The target is a TetR family transcriptional regulator C-terminal domain-containing protein from Neobacillus.

Target sequence: MRVPFARFFDYIYENRKFFSILFENKSIETNLFNLIKNLIETRRNNKQKELPKSYVSIDILTASLMGIIIWWIKDGIHYSSEYIANQISLMYK

Starting nanobody, numbered sequentially along the chain: QVQLQESGGGLVQAGGSLRLSCAASGSISNADDVGWYRQAPGKQREFVAISNKVLSGYAGSVKGRFTISRDNAKNTVYLQMNSLEPEDTAVYYCNVLTRSGEYWGQGTQVTVSA

Modelled complex:
């Protein structure tokens, strides 16, 4: 089952203490990176049916999203998961 | 409320292995985060490992040597410690994060001799 884009950020927010501990201790498992990569791939594949022309590297998108999530959990937690999801959607139009 | 009790500590020579156990008095659910921390004499308590069933994270100094696991049927959290070094000497504490609060064990001493 695929995780919808908005629900992924809700999951991160709901588990923010866990992720704070991971990021604070530089203990990120490769699995988190791959989960984000798969989310972006699923979103890109769906948009390919509608907007086939824009091709930023999946790895670059994954790294940028990882950086946003790390910042969000460390310094930006006053922003809601909905706000973060909307901002990221605006970036990747 | 969850009460936690560690066991399995002791004296071991460098290169050896130990398995720490942390028995919980209440149920540990998949929604709970479990972890291990340690405190060496004269130092602050430091992070060792954490798991939420989907992901696990480890301190860099122990990655590849230690493995956190759990058995929810036995209400027990484990830390398998391999390739132990004298620098691993510390009191080890288990930790459970639940929706109702954060719970800590009393600690178990691990001593690694050269």
């Amino acid at each position: 089952m695929r995780v919808p884009f908005a629900r992924f950020f809700d999951y991160i927010y709901e588990n923010r203490k866990f992720f704070s501990i991971l990021f604070e201790n530089k203990s990120i498992e490769t699995n988190l990176f791959n989960l984000i990569k798969n989310l972006i791939e699923t979103r890109r594949n769906n948009k390919q049916k509608e907007l086939p022309k824009s091709y930023v590297s999946i790895d670059i998108l994954t790294a940028s999203l990882m950086g946003i999530i790390i910042w969000w959990i460390k310094d930006g937690i006053h922003y809601s998961s909905e706000y973060i999801a909307n901002q990221i959607s605006l970036m990747y139009k | 409320q969850v009460q936690l009790q560690e066991s399995g500590g002791g004296l071991v020579q460098a290169g050896g292995s130990l398995r720490l156990s942390c028995a919980a008095s209440g149920s540990i659910s998949n929604a709970d985060d479990v972890g291990w921390y340690r405190q060496a004499p004269g130092k602050q308590r430091e992070f060792v490992a954490i798991s939420n069933k989907v992901l696990s994270g480890y301190a860099g100094s122990v990655k590849g040597r230690f493995t956190i696991s759990r058995d929810n049927a036995k209400n027990t959290v484990y830390l398998q410690m391999n390739s132990l070094e004298p620098e691993d000497t510390a009191v080890y504490y288990c930790n459970v994060l639940t929706r109702s609060g954060e719970y800590w064990g009393q600690g178990t001493q691990v001593t690694v001799s050269a």

None of these binders has been made or tested; every structure and outcome is a computed prediction.

## Round 1: N52W

Problem: The binder's Asn52, in CDR2, hydrogen-bonds to the target's Tyr11 and rests against Phe18. What does N52W do?

Solution: Predicted binding is reduced, and the model cannot place the variant reliably. Tryptophan may be too bulky for this spot, and it cannot copy the amide's hydrogen-bonding geometry. The starting design remains the incumbent, the best so far.

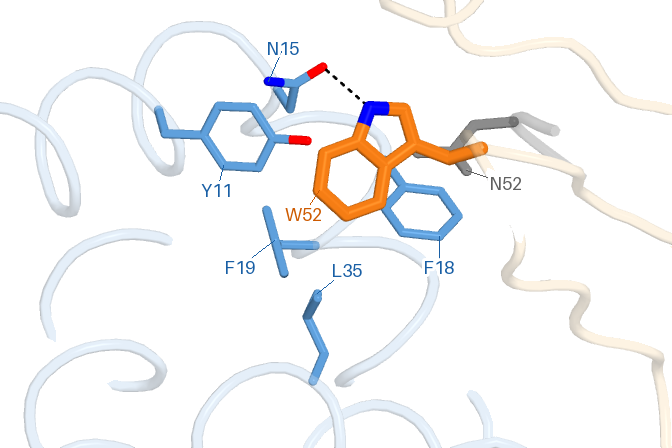
N52W near the target's Tyr11, Asn15 and Phe18, with the old side chain gray, the new one orange and target residues blue. The close-ups each come from a single predicted structure, whose polar contacts are dashed; the description keeps to bonds found in a majority of the models.

## Round 2: E102G

Problem: The binder's Glu102, in CDR3, has no lasting contact with the target. Does E102G matter?

Solution: Predicted binding is essentially unchanged. Glycine makes no lasting contact either, so the acid seems to contribute little to the interface. Glu102 stays.

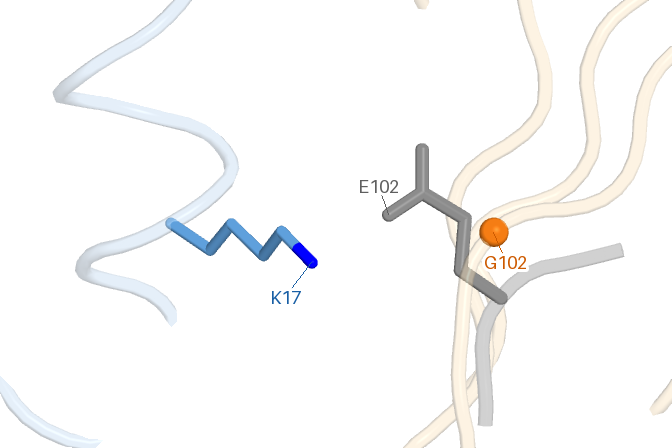
E102G beside the target's Lys17.

## Round 3: G57F

Problem: Gly57, in the binder's CDR2, only grazes the target's Leu22, Ser27 and Glu29. How does G57F fare?

Solution: The variant underperforms in silico, with no dependable docking position. Glycine lets a backbone lie close to its partner and adopt unusual angles, and a phenyl ring could interfere with either. The swap is dropped.

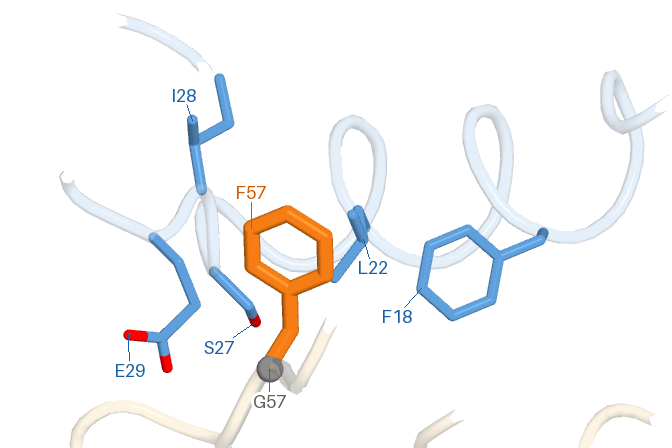
G57F laid onto the earlier design's pose, near the target's Phe18, Leu22 and Ser27 to Glu29.

## Round 4: S56T

Problem: Next door in CDR2, the binder's Ser56 brushes the target's Leu22 and Glu29. What follows from S56T?

Solution: Predicted binding is improved, and this design becomes the incumbent. The backbone of Thr56 hydrogen-bonds to the target's Thr30 and Asn31. Threonine keeps the hydroxyl and adds a branching methyl, which may steady the backbone in a shape that suits the target's loop.

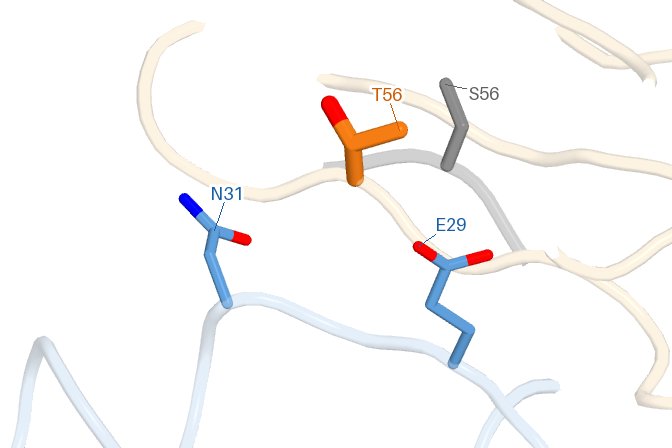
S56T with the target's Glu29 and Asn31.

## Round 5: L55F

Problem: The binder's Leu55, also in CDR2, nestles against the target's Phe18, Phe19, Asn31 and Leu32. What is the effect of L55F?

Solution: The variant is far less likely to bind, by the model, which finds no convincing arrangement for the pair. Both residues are hydrophobic, so shape is the likely issue: a flat, rigid ring may not fit where leucine does. Leu55 stays.

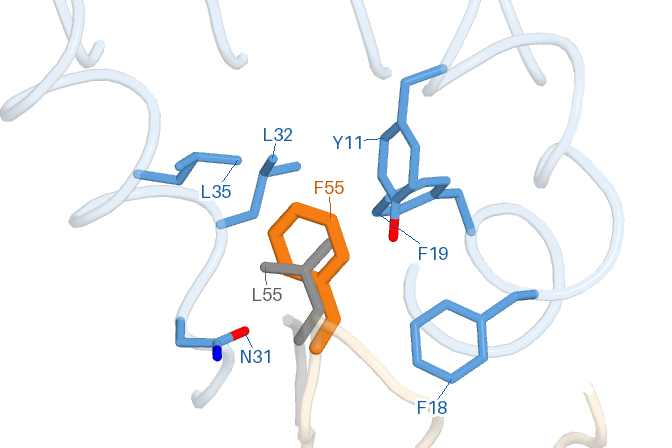
L55F among the target's Tyr11, Phe18, Phe19, Asn31 and Leu32.

## Round 6: G57Y

Problem: In the incumbent, Gly57 lightly touches the target's Leu22, Glu29 and Thr30. What happens with G57Y?

Solution: Predicted binding is sharply reduced, and the docking is again uncertain. Tyrosine's hydroxyl offers no rescue, which suggests that the ring it shares with phenylalanine is the obstacle. The incumbent stands.

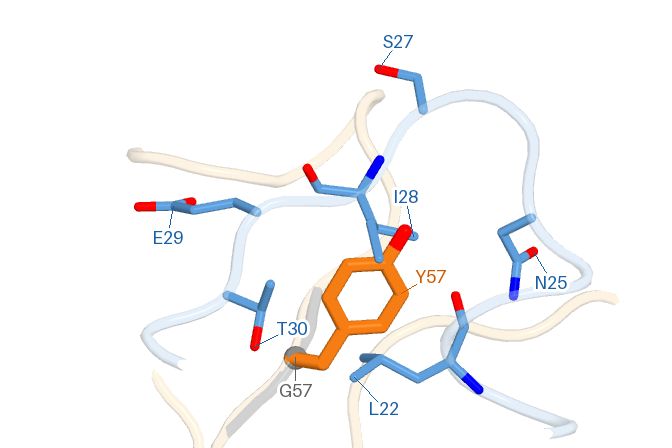
G57Y laid onto the earlier design's pose, near the target's Leu22, Asn25 and Ser27 to Thr30.

## Round 7: D33I and N52K

Problem: The binder's Asp33, in CDR1, lies against the target's Phe18, while Asn52 touches the same ring and hydrogen-bonds to Tyr11. What do D33I and N52K do together?

Solution: The pair outperforms the incumbent in silico by a wide margin, and both swaps are carried forward. Ile33 contacts the target's Lys17, Phe18 and Ile21. Lys52 still lies along Phe18, but hydrogen-bonds to Asn15.

The whole binder shifts, too. Its Phe47 and Ile50 gain the target's Leu22, and Phe47 leaves Ile21. Its Leu55 trades Asn31 for Tyr11, and the backbone of its Val54 loses a hydrogen bond to Asn31.

Isoleucine plausibly suits this greasy helix face better than a charged aspartate, while lysine can lay its carbon chain on a ring and still reach a polar partner. Neither swap is tried alone, so the credit cannot be divided.

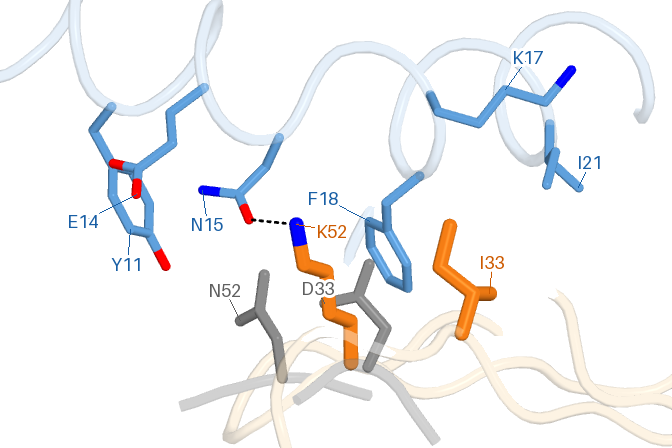
D33I and N52K with the target's Tyr11, Asn15, Lys17, Phe18 and Ile21.

## Round 8: V54R

Problem: The binder's Val54, in CDR2, now just skims the target's Glu29. What comes of V54R?

Solution: By the model, the variant is about as likely to bind as the incumbent. Arginine also only skims Glu29 and forms no salt bridge, so a nearby opposite charge appears not to be enough. Val54 stays.

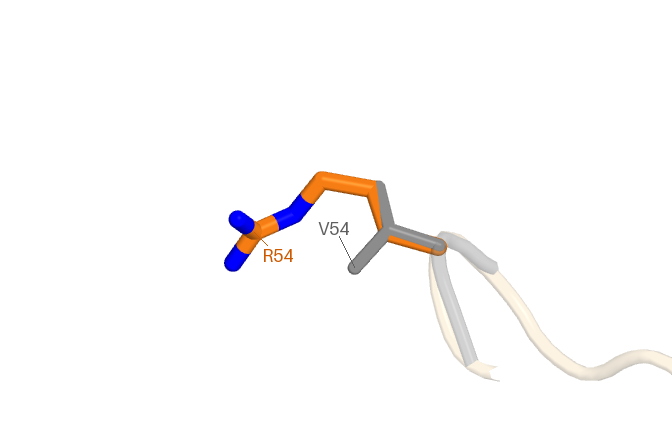
V54R, with no target residue close enough to be drawn.

## Round 9: L55M

Problem: Since the shift, the binder's Leu55 sits among the target's Tyr11, Asn15, Phe18, Phe19 and Glu29. How does L55M compare?

Solution: Predicted binding holds about level. Methionine touches the same residues, probably because it is hydrophobic, close to leucine in size and flexible enough to fill the same space. With no clear gain, Leu55 is kept.

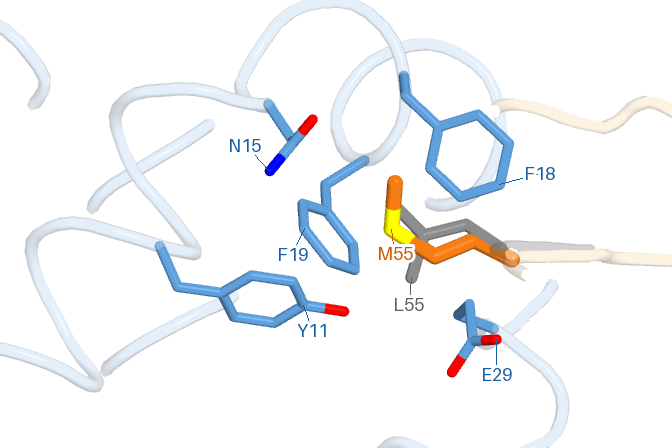
L55M among the target's Tyr11, Asn15, Phe18, Phe19 and Glu29.

## Round 10: I33Y

Problem: The binder's Ile33 leans on the target's Lys17, Phe18 and Ile21. Where does I33Y lead?

Solution: This variant underperforms badly in silico. Tyrosine keeps the same neighbors, but the binder moves. Its Phe47 and Ile50 lose the target's Leu22, Phe47 returns to Ile21, and Leu55 goes from Tyr11 back to Asn31. The larger ring seems to undo part of the shift from round 7, and Ile33 is retained.

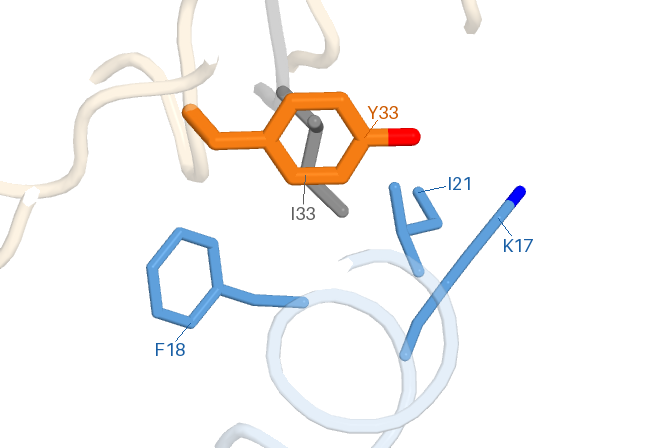
I33Y against the target's Lys17, Phe18 and Ile21.

## Round 11: K52G

Problem: The binder's Lys52 runs along the target's Phe18 and hydrogen-bonds to Asn15. What does K52G change?

Solution: Predicted binding is greatly reduced. Glycine hardly reaches Phe18, and the hydrogen bond is gone. The binder's Phe47 and Ile50 also lose the target's Leu22, and Leu55 loses Asn15, suggesting that lysine helps seat the surrounding interface. The swap is discarded.

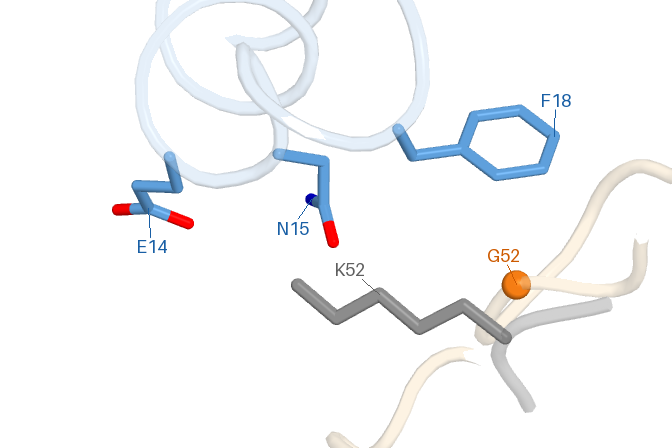
K52G near the target's Glu14, Asn15 and Phe18.

## Round 12: K52Y

Problem: Starting again from the binder's Lys52, with its contacts to the target's Asn15 and Phe18, how does K52Y perform?

Solution: By the model, the variant is much less likely to bind, and no trustworthy complex emerges. Together with tryptophan in round 1, this suggests that the site favors a slender side chain with a polar tip over a broad ring. Lys52 stays.

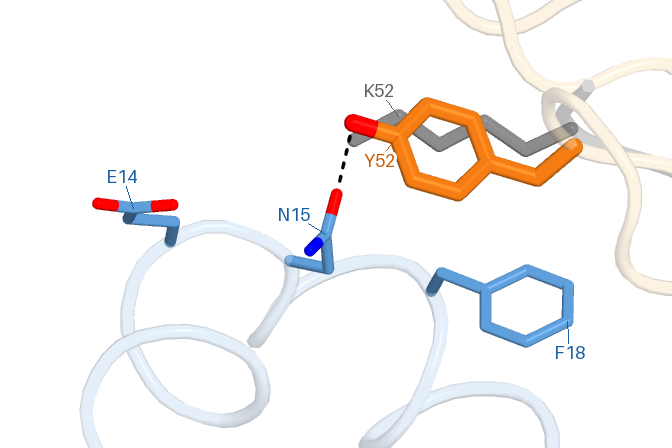
K52Y near the target's Glu14, Asn15 and Phe18.

## Round 13: L55G

Problem: The binder's Leu55 meets the target's aromatic Tyr11, Phe18 and Phe19, along with Asn15 and Glu29. What is the result of L55G?

Solution: Predicted binding is steeply reduced, and the model cannot settle on a placement. Removing the side chain presumably empties a hydrophobic niche and loosens CDR2. The incumbent is unchanged.

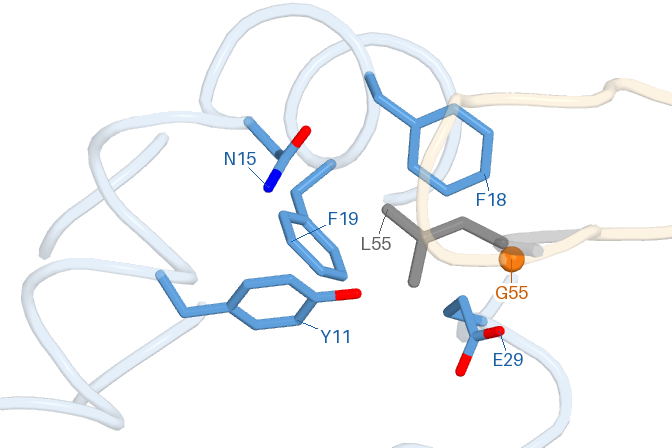
L55G laid onto the earlier design's pose, among the target's Tyr11, Asn15, Phe18, Phe19 and Glu29.

## Round 14: G57Q

Problem: The binder's Gly57 now has glancing contact with the target's Phe18, Leu22, Ile28 and Thr30. What about G57Q?

Solution: The variant heavily underperforms in silico, despite making new contacts. Gln57 presses against the target's Leu22 and Leu35, the binder's Phe47 trades Leu22 for Ile28, and Lys52 hydrogen-bonds to the backbone of Glu14. Meanwhile, the binder's Leu55 loses the target's Glu29, and Thr56 loses its backbone hydrogen bond to that residue.

Like the rings tried here, glutamine probably takes up room that CDR2 needs to lie snugly against the target. Gly57 stays.

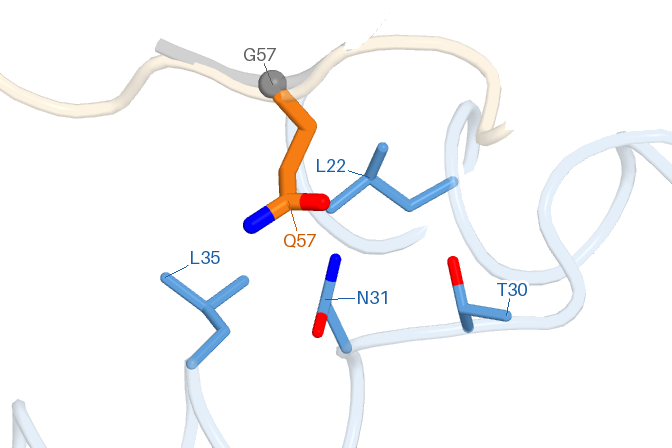
G57Q with the old binder laid onto the new pose, near the target's Leu22, Thr30, Asn31 and Leu35.

## Round 15: K53F

Problem: The binder's Lys53 is in CDR2 but has no persistent contact with the target. Does K53F make a difference?

Solution: Predicted binding is much the same. Phenylalanine finds no steady partner either, so this side chain seems to lie outside the interface. Lys53 is kept.

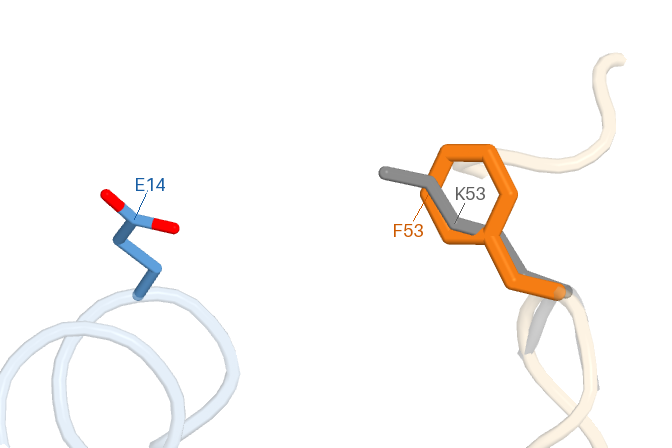
K53F near the target's Glu14.

## Round 16: L55Q

Problem: The binder's Leu55 still contacts the target's Tyr11, Asn15, Phe18, Phe19 and Glu29. How does L55Q turn out?

Solution: The model finds this variant far less likely to bind. Glutamine hydrogen-bonds to Tyr11 and stays against Tyr11, Phe18 and Glu29, but loses Asn15 and Phe19. The binder's Thr56 also loses its backbone hydrogen bond to Glu29. Since similarly sized methionine is tolerated, polarity is the probable cause, and the swap is dropped.

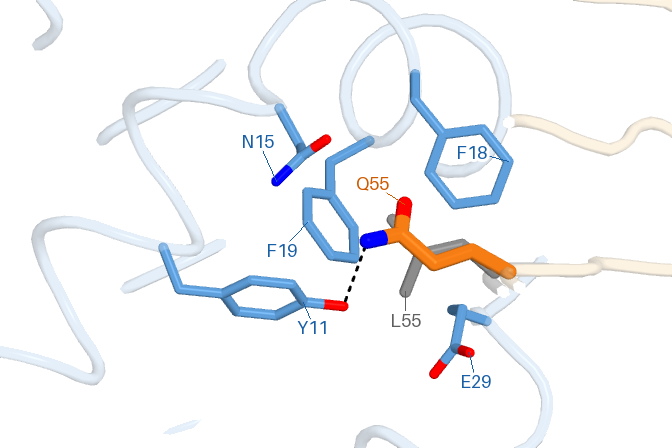
L55Q among the target's Tyr11, Asn15, Phe18, Phe19 and Glu29.

## Round 17: I50L

Problem: The binder's Ile50, in CDR2, lies on the target's Phe18, Ile21 and Leu22. What does I50L bring?

Solution: The variant outperforms the incumbent in silico and replaces it. Leucine touches the same residues, so the contacts alone do not explain the gain. Moving the branch point farther from the backbone may give a closer fit.

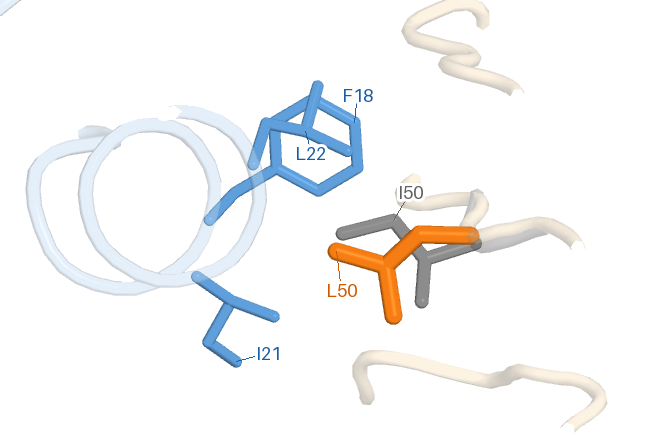
I50L against the target's Phe18, Ile21 and Leu22.

## What the target wants

The best design overall carries D33I, I50L, N52K and S56T. Its predicted binding is greatly improved over the start, and its interface is modelled with confidence.

Final nanobody: QVQLQESGGGLVQAGGSLRLSCAASGSISNADIVGWYRQAPGKQREFVALSKKVLTGYAGSVKGRFTISRDNAKNTVYLQMNSLEPEDTAVYYCNVLTRSGEYWGQGTQVTVSA

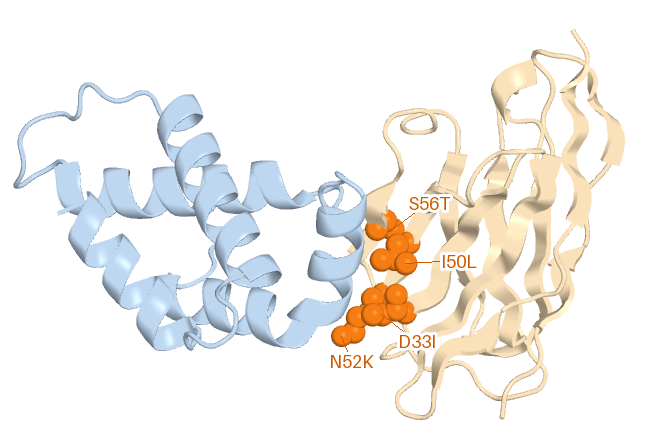
The final complex, with the target pale blue, the binder pale orange and the side chains that differ from the start as orange spheres.

The predictions favor medium-sized, nonaromatic hydrophobic side chains around the target's Phe18. That means isoleucine at binder position 33, reaching Lys17 and Ile21; leucine at 50, reaching Ile21 and Leu22; and leucine or methionine at 55, beside Tyr11 and Phe19. At 52 they favor lysine, which lies along Phe18 and hydrogen-bonds to Asn15.

Along the target's loop, they favor threonine at binder position 56, hydrogen-bonding to Glu29 and Thr30 largely through its backbone, with glycine next to it at 57. The binder's Phe47 on Leu22 and Asn25, Leu97 on Lys17, and Tyr58 with its backbone hydrogen bond to Ser27 complete the interface, though none of these is varied. The swaps tried at binder positions 53, 54 and 102 make little predicted difference.

The model argues against aromatic rings at binder positions 33, 52, 55 and 57, glycine at 52 or 55, and glutamine at 55 or 57. A new contact or hydrogen bond appears to be worth little here if it unseats its neighbors.